# Designing a minibinder for thioredoxin

Target, thioredoxin: MSVTELTDATFDEQISGTEGVTVVDFWAPWCGPCRMVAPVIEELAAEYAGQVHFAKVNVDENQQVAGAFGIRSIPTIGFFKDGEPIGSVVGAYPKEALQQVIEQVRTGEADAA

Starting binder: QFFISAEELAKSEENYKIRKENYKKFLEDMKGMSEEERKIAERMAERYFLRFFKLREEYEKSR

Structure prediction before any mutation:
Amino acid sequence: MSVTELTDATFDEQISGTEGVTVVDFWAPWCGPCRMVAPVIEELAAEYAGQVHFAKVNVDENQQVAGAFGIRSIPTIGFFKDGEPIGSVVGAYPKEALQQVIEQVRTGEADAA
Amino acid sequence: QFFISAEELAKSEENYKIRKENYKKFLEDMKGMSEEERKIAERMAERYFLRFFKLREEYEKSR
Repeated sequence: MSVTELTDATFDEQISGTEGVTVVDFWAPWCGPCRMVAPVIEELAAEYAGQVHFAKVNVDENQQVAGAFGIRSIPTIGFFKDGEPIGSVVGAYPKEALQQVIEQVRTGEADAA
Repeated sequence: QFFISAEELAKSEENYKIRKENYKKFLEDMKGMSEEERKIAERMAERYFLRFFKLREEYEKSR
């Protein structure tokens, strides 16, 4: 149900140990649109509990992770499947749009976008 | 559509340039790490930086 906070120290072990889809919210405190996305991520985490994992990374505090994924603009929502980065969405989008991507990733149709 | 796959990111010249610069900085930052921190950073580089560069290499071969 909760969104897991990940850091430079914990990111790899947590992501590599997770089966299925993980959705990662890359954010920072100074980012206004990030605050609009956070409640959407919380809603999705509750709805997908037990099916999809949700996490967040403060890019100000975790520059190794941010650098590894080339984060230039926030919010960025990263999508991982079985520990593999498979793509991302840059910008703030409504819940329905993010849910559509989650479903595409779960079914293996993510590269069609 | 707003979703960008890992394969499509590897085709972007701008994203590739950013990843190269980030990797250079990452390696420099590792010089100041403790052994335990460096082991974590090395796994992250292996899983995420080098995998990205492999995707880019495959793209370069196919074009």

Every structure and outcome here comes from computation, with nothing measured in an experiment.

## The target's E84 to I86 stretch

Q: Does A6E in the binder give the target a stronger partner than the starting design?

A: Yes, a stronger partner is predicted. Binder A6, in the first helix, rests against target I86 and forms a backbone hydrogen bond with it. Glutamate keeps both contacts and also reaches target P85, so its extra length may be what helps. This mutant becomes the best design so far.

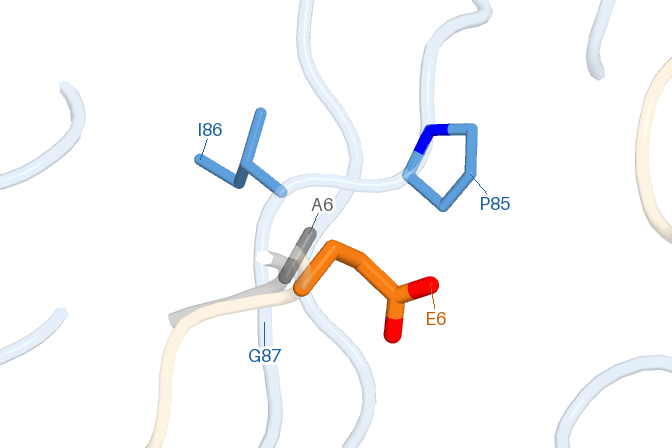
A6E beside target P85, I86 and G87, with the old side chain in gray, the new one in orange and target residues in blue. Throughout, dashed lines are the polar contacts of just the one model drawn; the text follows the consensus of the predictions, so the two can differ.

Q: How would R51I change the binder's engagement with the target?

A: It greatly weakens predicted engagement. Binder R51, in the third helix, lies against target E84 and P85 and forms a salt bridge with E84. Isoleucine, short and uncharged, makes no lasting contact, which suggests that this acidic spot calls for reach and positive charge. R51 stays.

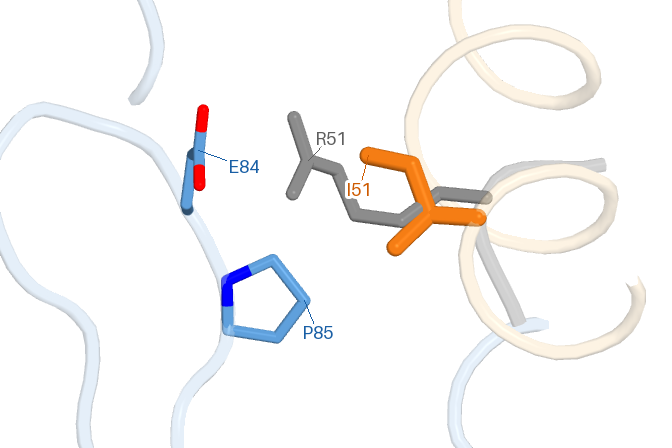
R51I with target E84 and P85.

## Target Q64, the sheet face and D12

Q: Does the M33S mutant bind more tightly than the best design so far?

A: No, predicted binding is weaker. From a binder loop, M33 stretches over to target Q64. Serine loses that contact, probably because it is too short to span the gap. The methionine is kept.

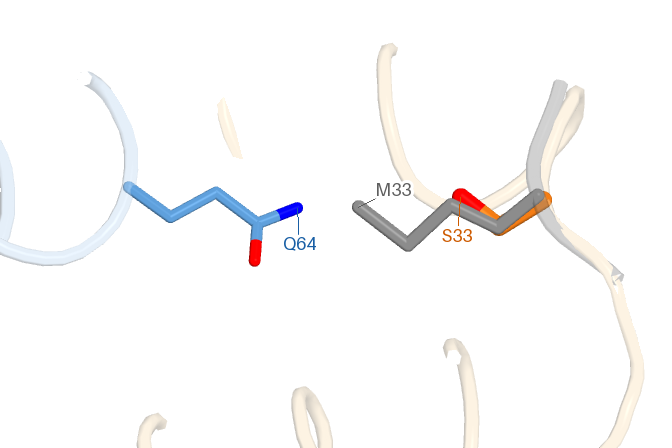
M33S with target Q64.

Q: True or false: F3K strengthens binding to the target.

A: False; predicted binding gets much weaker. Binder F3, in the N-terminal loop, sits on a largely nonpolar patch formed by target F79, G87, S88, V89 and V101. With lysine there, the binder has no reliable modelled position. Trading an aromatic ring for a charge on such a surface is a likely cause, and F3 remains.

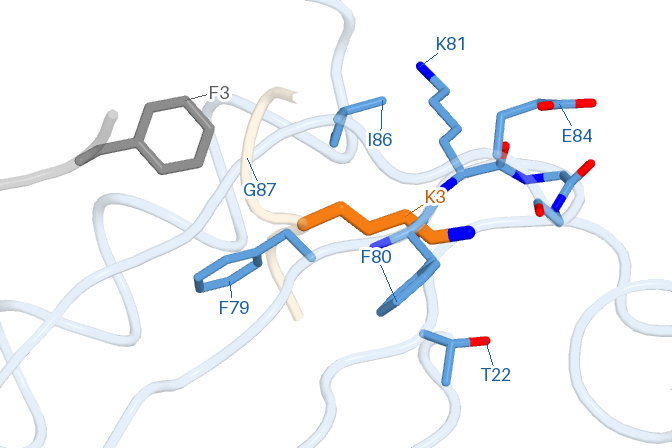
F3K laid onto the earlier design's pose, near target residues including F79, I86 and G87.

Q: Would one expect the R47Q mutant to bind less well than the best design so far?

A: Yes, far weaker binding is expected. Binder R47, in the third helix, touches target D12 and S16 and forms a salt bridge with D12. Glutamine can hydrogen-bond but has no charge to offer, which may be why the mutant cannot be placed with confidence. The swap is dropped.

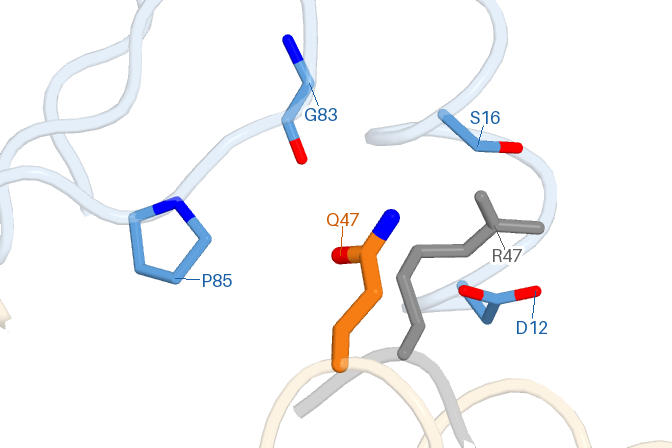
R47Q laid onto the earlier design's pose, with target D12, S16, G83 and P85.

## Target I86, Y93 and the G67 to R72 stretch

Q: Does E6N give the target a stronger partner than the best design so far?

A: No, a weaker one is predicted. Asparagine preserves the packing and backbone hydrogen bond that binder E6 makes with target I86, but loses P85. Alanine misses P85 too, so both comparisons point to the value of a longer side chain. E6 stays.

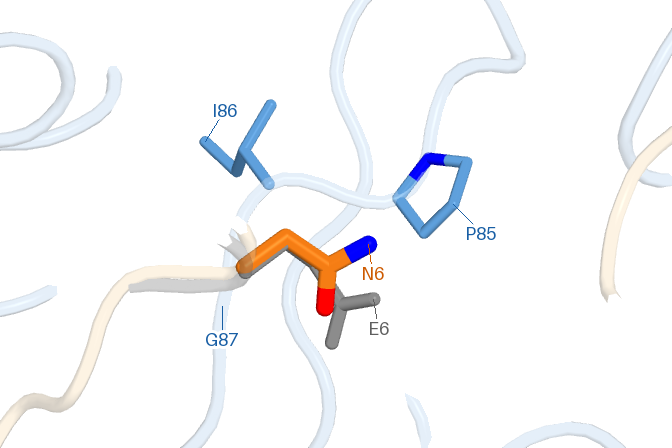
E6N beside target P85, I86 and G87.

Q: How would F2Y/E14Q/F49Y change engagement with the target?

A: It strengthens predicted engagement. In the binder's N-terminal loop, Y2 covers the same target residues as F2: V89, Y93, A97 and V101. In the second helix, Q14 gives up the salt bridge from E14 to target R72 and only grazes that residue. In the third helix, Y49 keeps the packing of F49 on target G67 and A68 and adds hydrogen bonds to their backbone.

Those bonds are a plausible source of the gain, but the swaps arrive together and none can take the credit alone. All three are carried forward.

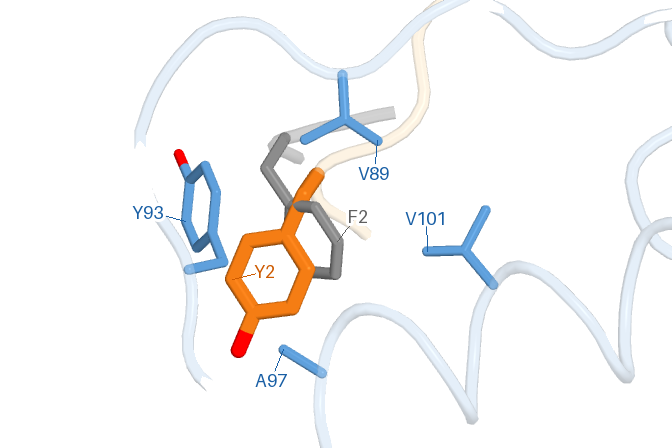
F2Y with target V89, Y93, A97 and V101.

## The target's D12 patch

Q: Does the I40Y mutant bind more tightly than the best design so far?

A: No, predicted binding is much weaker. Binder I40, in the third helix, only brushes target D8 and A9. Tyrosine hydrogen-bonds to the D8 backbone and leans on target D12, which binder M44 now touches as well. These added contacts do not explain the loss, though the ring might crowd the D12 site. I40 is retained.

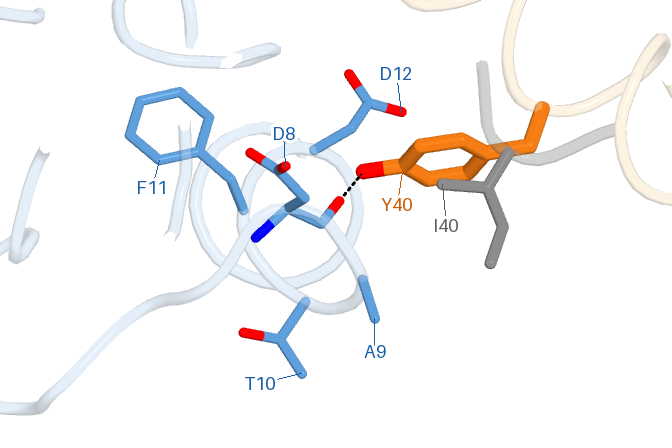
I40Y beside target D8 through D12.

Q: True or false: Y48F strengthens binding to the target.

A: False; predicted binding falls sharply. Binder Y48, in the third helix, nestles against target F11, D12, F69 and P85 and hydrogen-bonds to D12. Phenylalanine lacks only the hydroxyl, yet the modelled complex becomes uncertain. The bond to D12 therefore appears important, and Y48 stays.

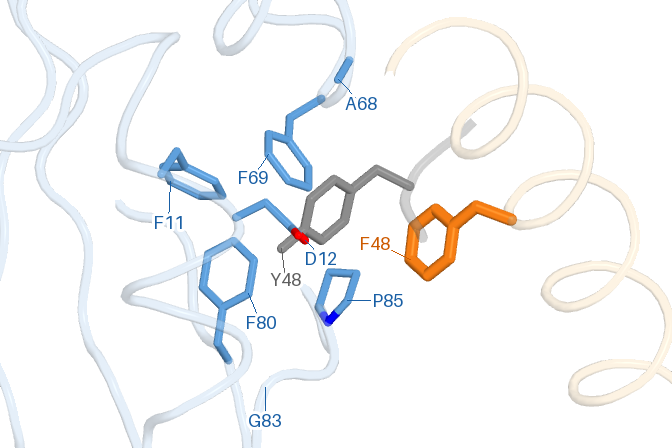
Y48F laid onto the earlier design's pose, among target residues including F11, D12, F69 and P85.

## The target's C-terminal end

Q: Would one expect the S5Y mutant to bind less well than the best design so far?

A: No, better binding is expected. Binder S5, in the N-terminal loop, scarcely meets target I86 and G87. Tyrosine lies against target I86 and A110 and hydrogen-bonds to Q104 and to the backbone of E109 and A110. Nearby, binder Y2 gains a bond to the target's A97 backbone, while binder F3 loses touch with A110.

A ring with a polar tip seems to suit this mixed surface, much of which serine cannot reach. The mutant becomes the best design so far.

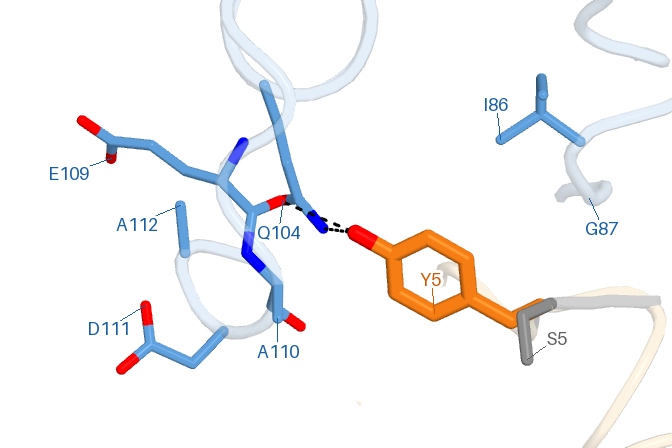
S5Y among target residues including I86, Q104, E109 and A110.

## Target G67 to R72, and D12

Q: Does E7D/R19K/R47Q give the target a stronger partner than the best design so far?

A: No, a far weaker one is predicted, with no dependable placement of the binder. Before the swaps, binder E7 hardly touches target I86, and binder R47 pairs with target D12. Binder R19, in the second helix, rests on target F69 and hydrogen-bonds to the backbone of A68 and F69.

R47Q has already been very damaging alone, so this result says little about E7D or R19K. None is kept.

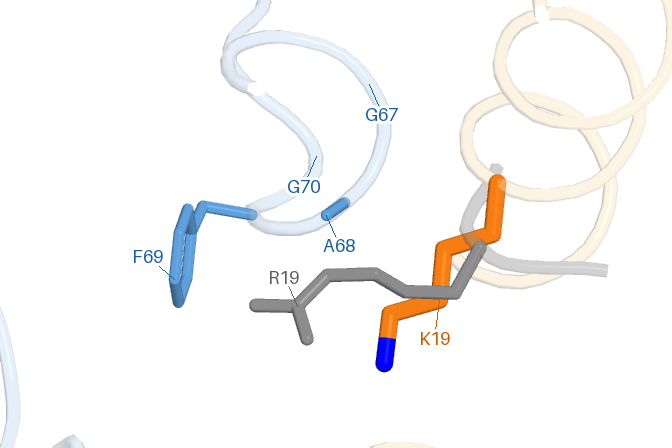
R19K laid onto the earlier design's pose, with target G67 through G70.

Q: How would Y49S change engagement with the target?

A: It weakens predicted engagement by a wide margin. Binder Y49 packs against target G67 and A68 and hydrogen-bonds to their backbone, whereas serine just skims A68. Binder R19 and Y2 also lose their bonds to the backbone of target A68 and A97, respectively. A hydroxyl apparently needs the ring to carry it to this surface, so Y49 remains.

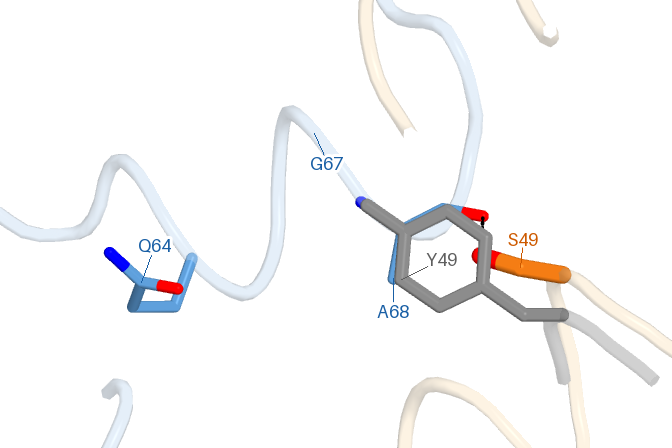
Y49S with target Q64, G67 and A68.

Q: Does the R19Q mutant bind more tightly than the best design so far?

A: No, predicted binding is far weaker, and the binder's position becomes uncertain. Binder R19 bonds to the backbone of target A68 and F69, near the end of a helix, where exposed carbonyls welcome a positive hydrogen-bond donor. Glutamine is shorter and neutral, and probably cannot fill that role. R19 is kept.

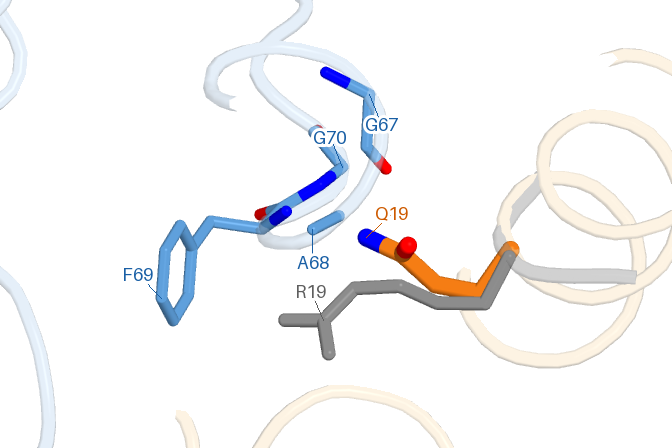
R19Q laid onto the earlier design's pose, with target G67 through G70.

Q: True or false: R19F/R47P/Y48I strengthens binding to the target.

A: False; predicted binding is much weaker, and no convincing arrangement emerges. The swaps remove the binder side chains that bond to the target's A68 and F69 backbone (R19) and to D12 (R47 and Y48). Proline may also disrupt the binder's third helix. The blame cannot be divided, and all three are discarded.

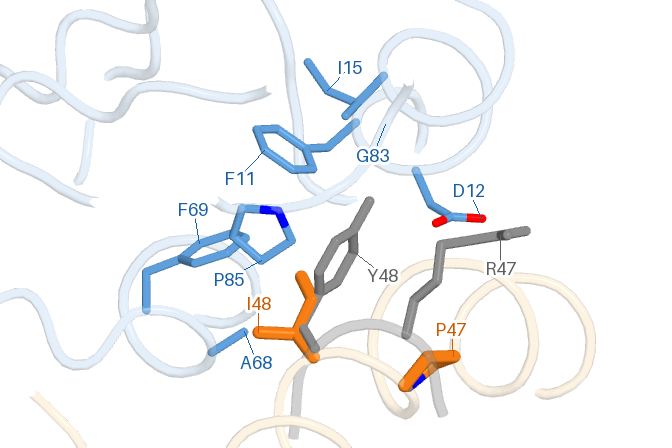
Y48I and R47P laid onto the earlier design's pose, near target residues including F11, D12, F69 and P85.

Q: Would one expect the Q14D mutant to bind less well than the best design so far?

A: No, comparable binding is expected. In the best design so far, binder Q14 touches and hydrogen-bonds to target R72. Aspartate, despite its complementary charge, makes no persistent contact, and binder Q1 loses target A113. These contacts seem to contribute little, and Q14 stays.

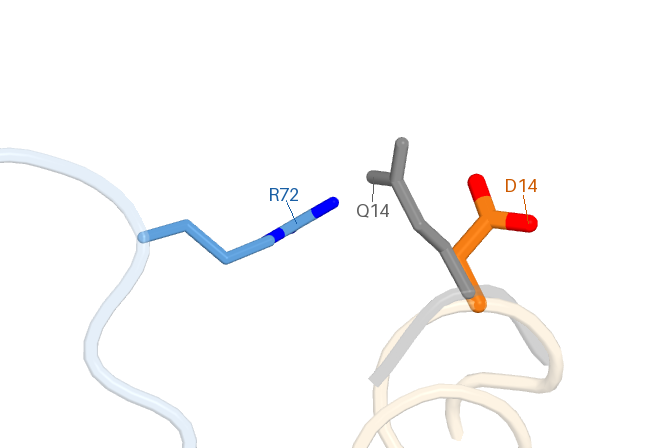
Q14D with target R72.

Q: Does R47Q give the target a stronger partner now that the binder carries tyrosines at 2, 5 and 49?

A: No, a far weaker one is again predicted. Binder R47 still meets target S16 and forms its salt bridge with D12, and with glutamine the complex is once more poorly defined. Gains elsewhere apparently cannot replace that charge pair. R47 stays.

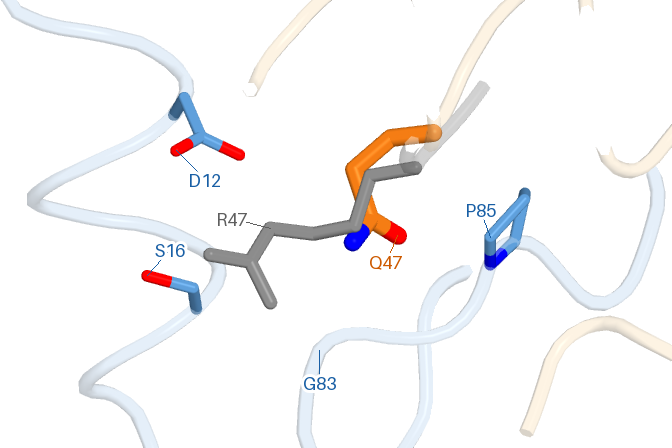
R47Q laid onto the earlier design's pose, with target D12, S16, G83 and P85.

## The whole interface

The best design overall carries F2Y/S5Y/A6E/E14Q/F49Y. Its interface is modelled with confidence, and it is predicted to bind far better than the starting design.

Final binder: QYFIYEEELAKSEQNYKIRKENYKKFLEDMKGMSEEERKIAERMAERYYLRFFKLREEYEKSR

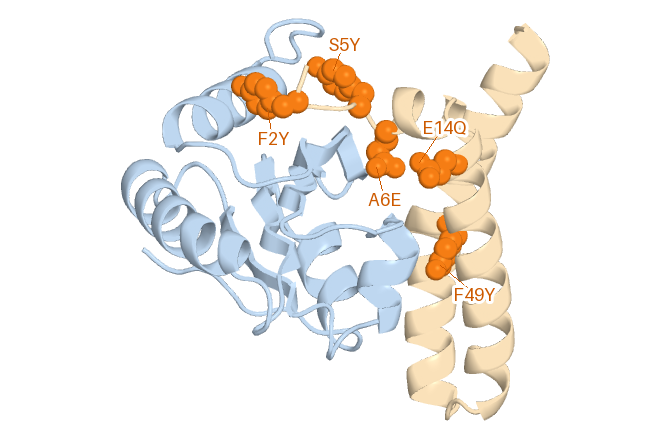
The final complex, with the target in pale blue, the binder in pale orange and side chains that differ from the start as orange spheres.

Along the target's sheet and C-terminal end, the predictions favor an aromatic ring at binder position 3, tyrosine at 5, and the reach of glutamate at 6. Binder I4 and E6 secure this segment through backbone bonds to target S88 and I86. Tyrosine is accommodated at 2, though its own contribution is untested.

Across the neighbouring surface, they favor arginine at binder 47 and tyrosine at 48 for target D12, and arginine at 51 for target E84. The target's G67 to F69 backbone is best served, among the residues tried, by arginine at binder 19 and tyrosine at 49. Methionine is preferred to serine at 33, while position 14 appears tolerant.

The predictions argue against a lysine at binder 3, a bulky ring at 40, a small side chain at 49, removing the hydroxyl at 48, and neutral replacements for the arginines at 19, 47 and 51.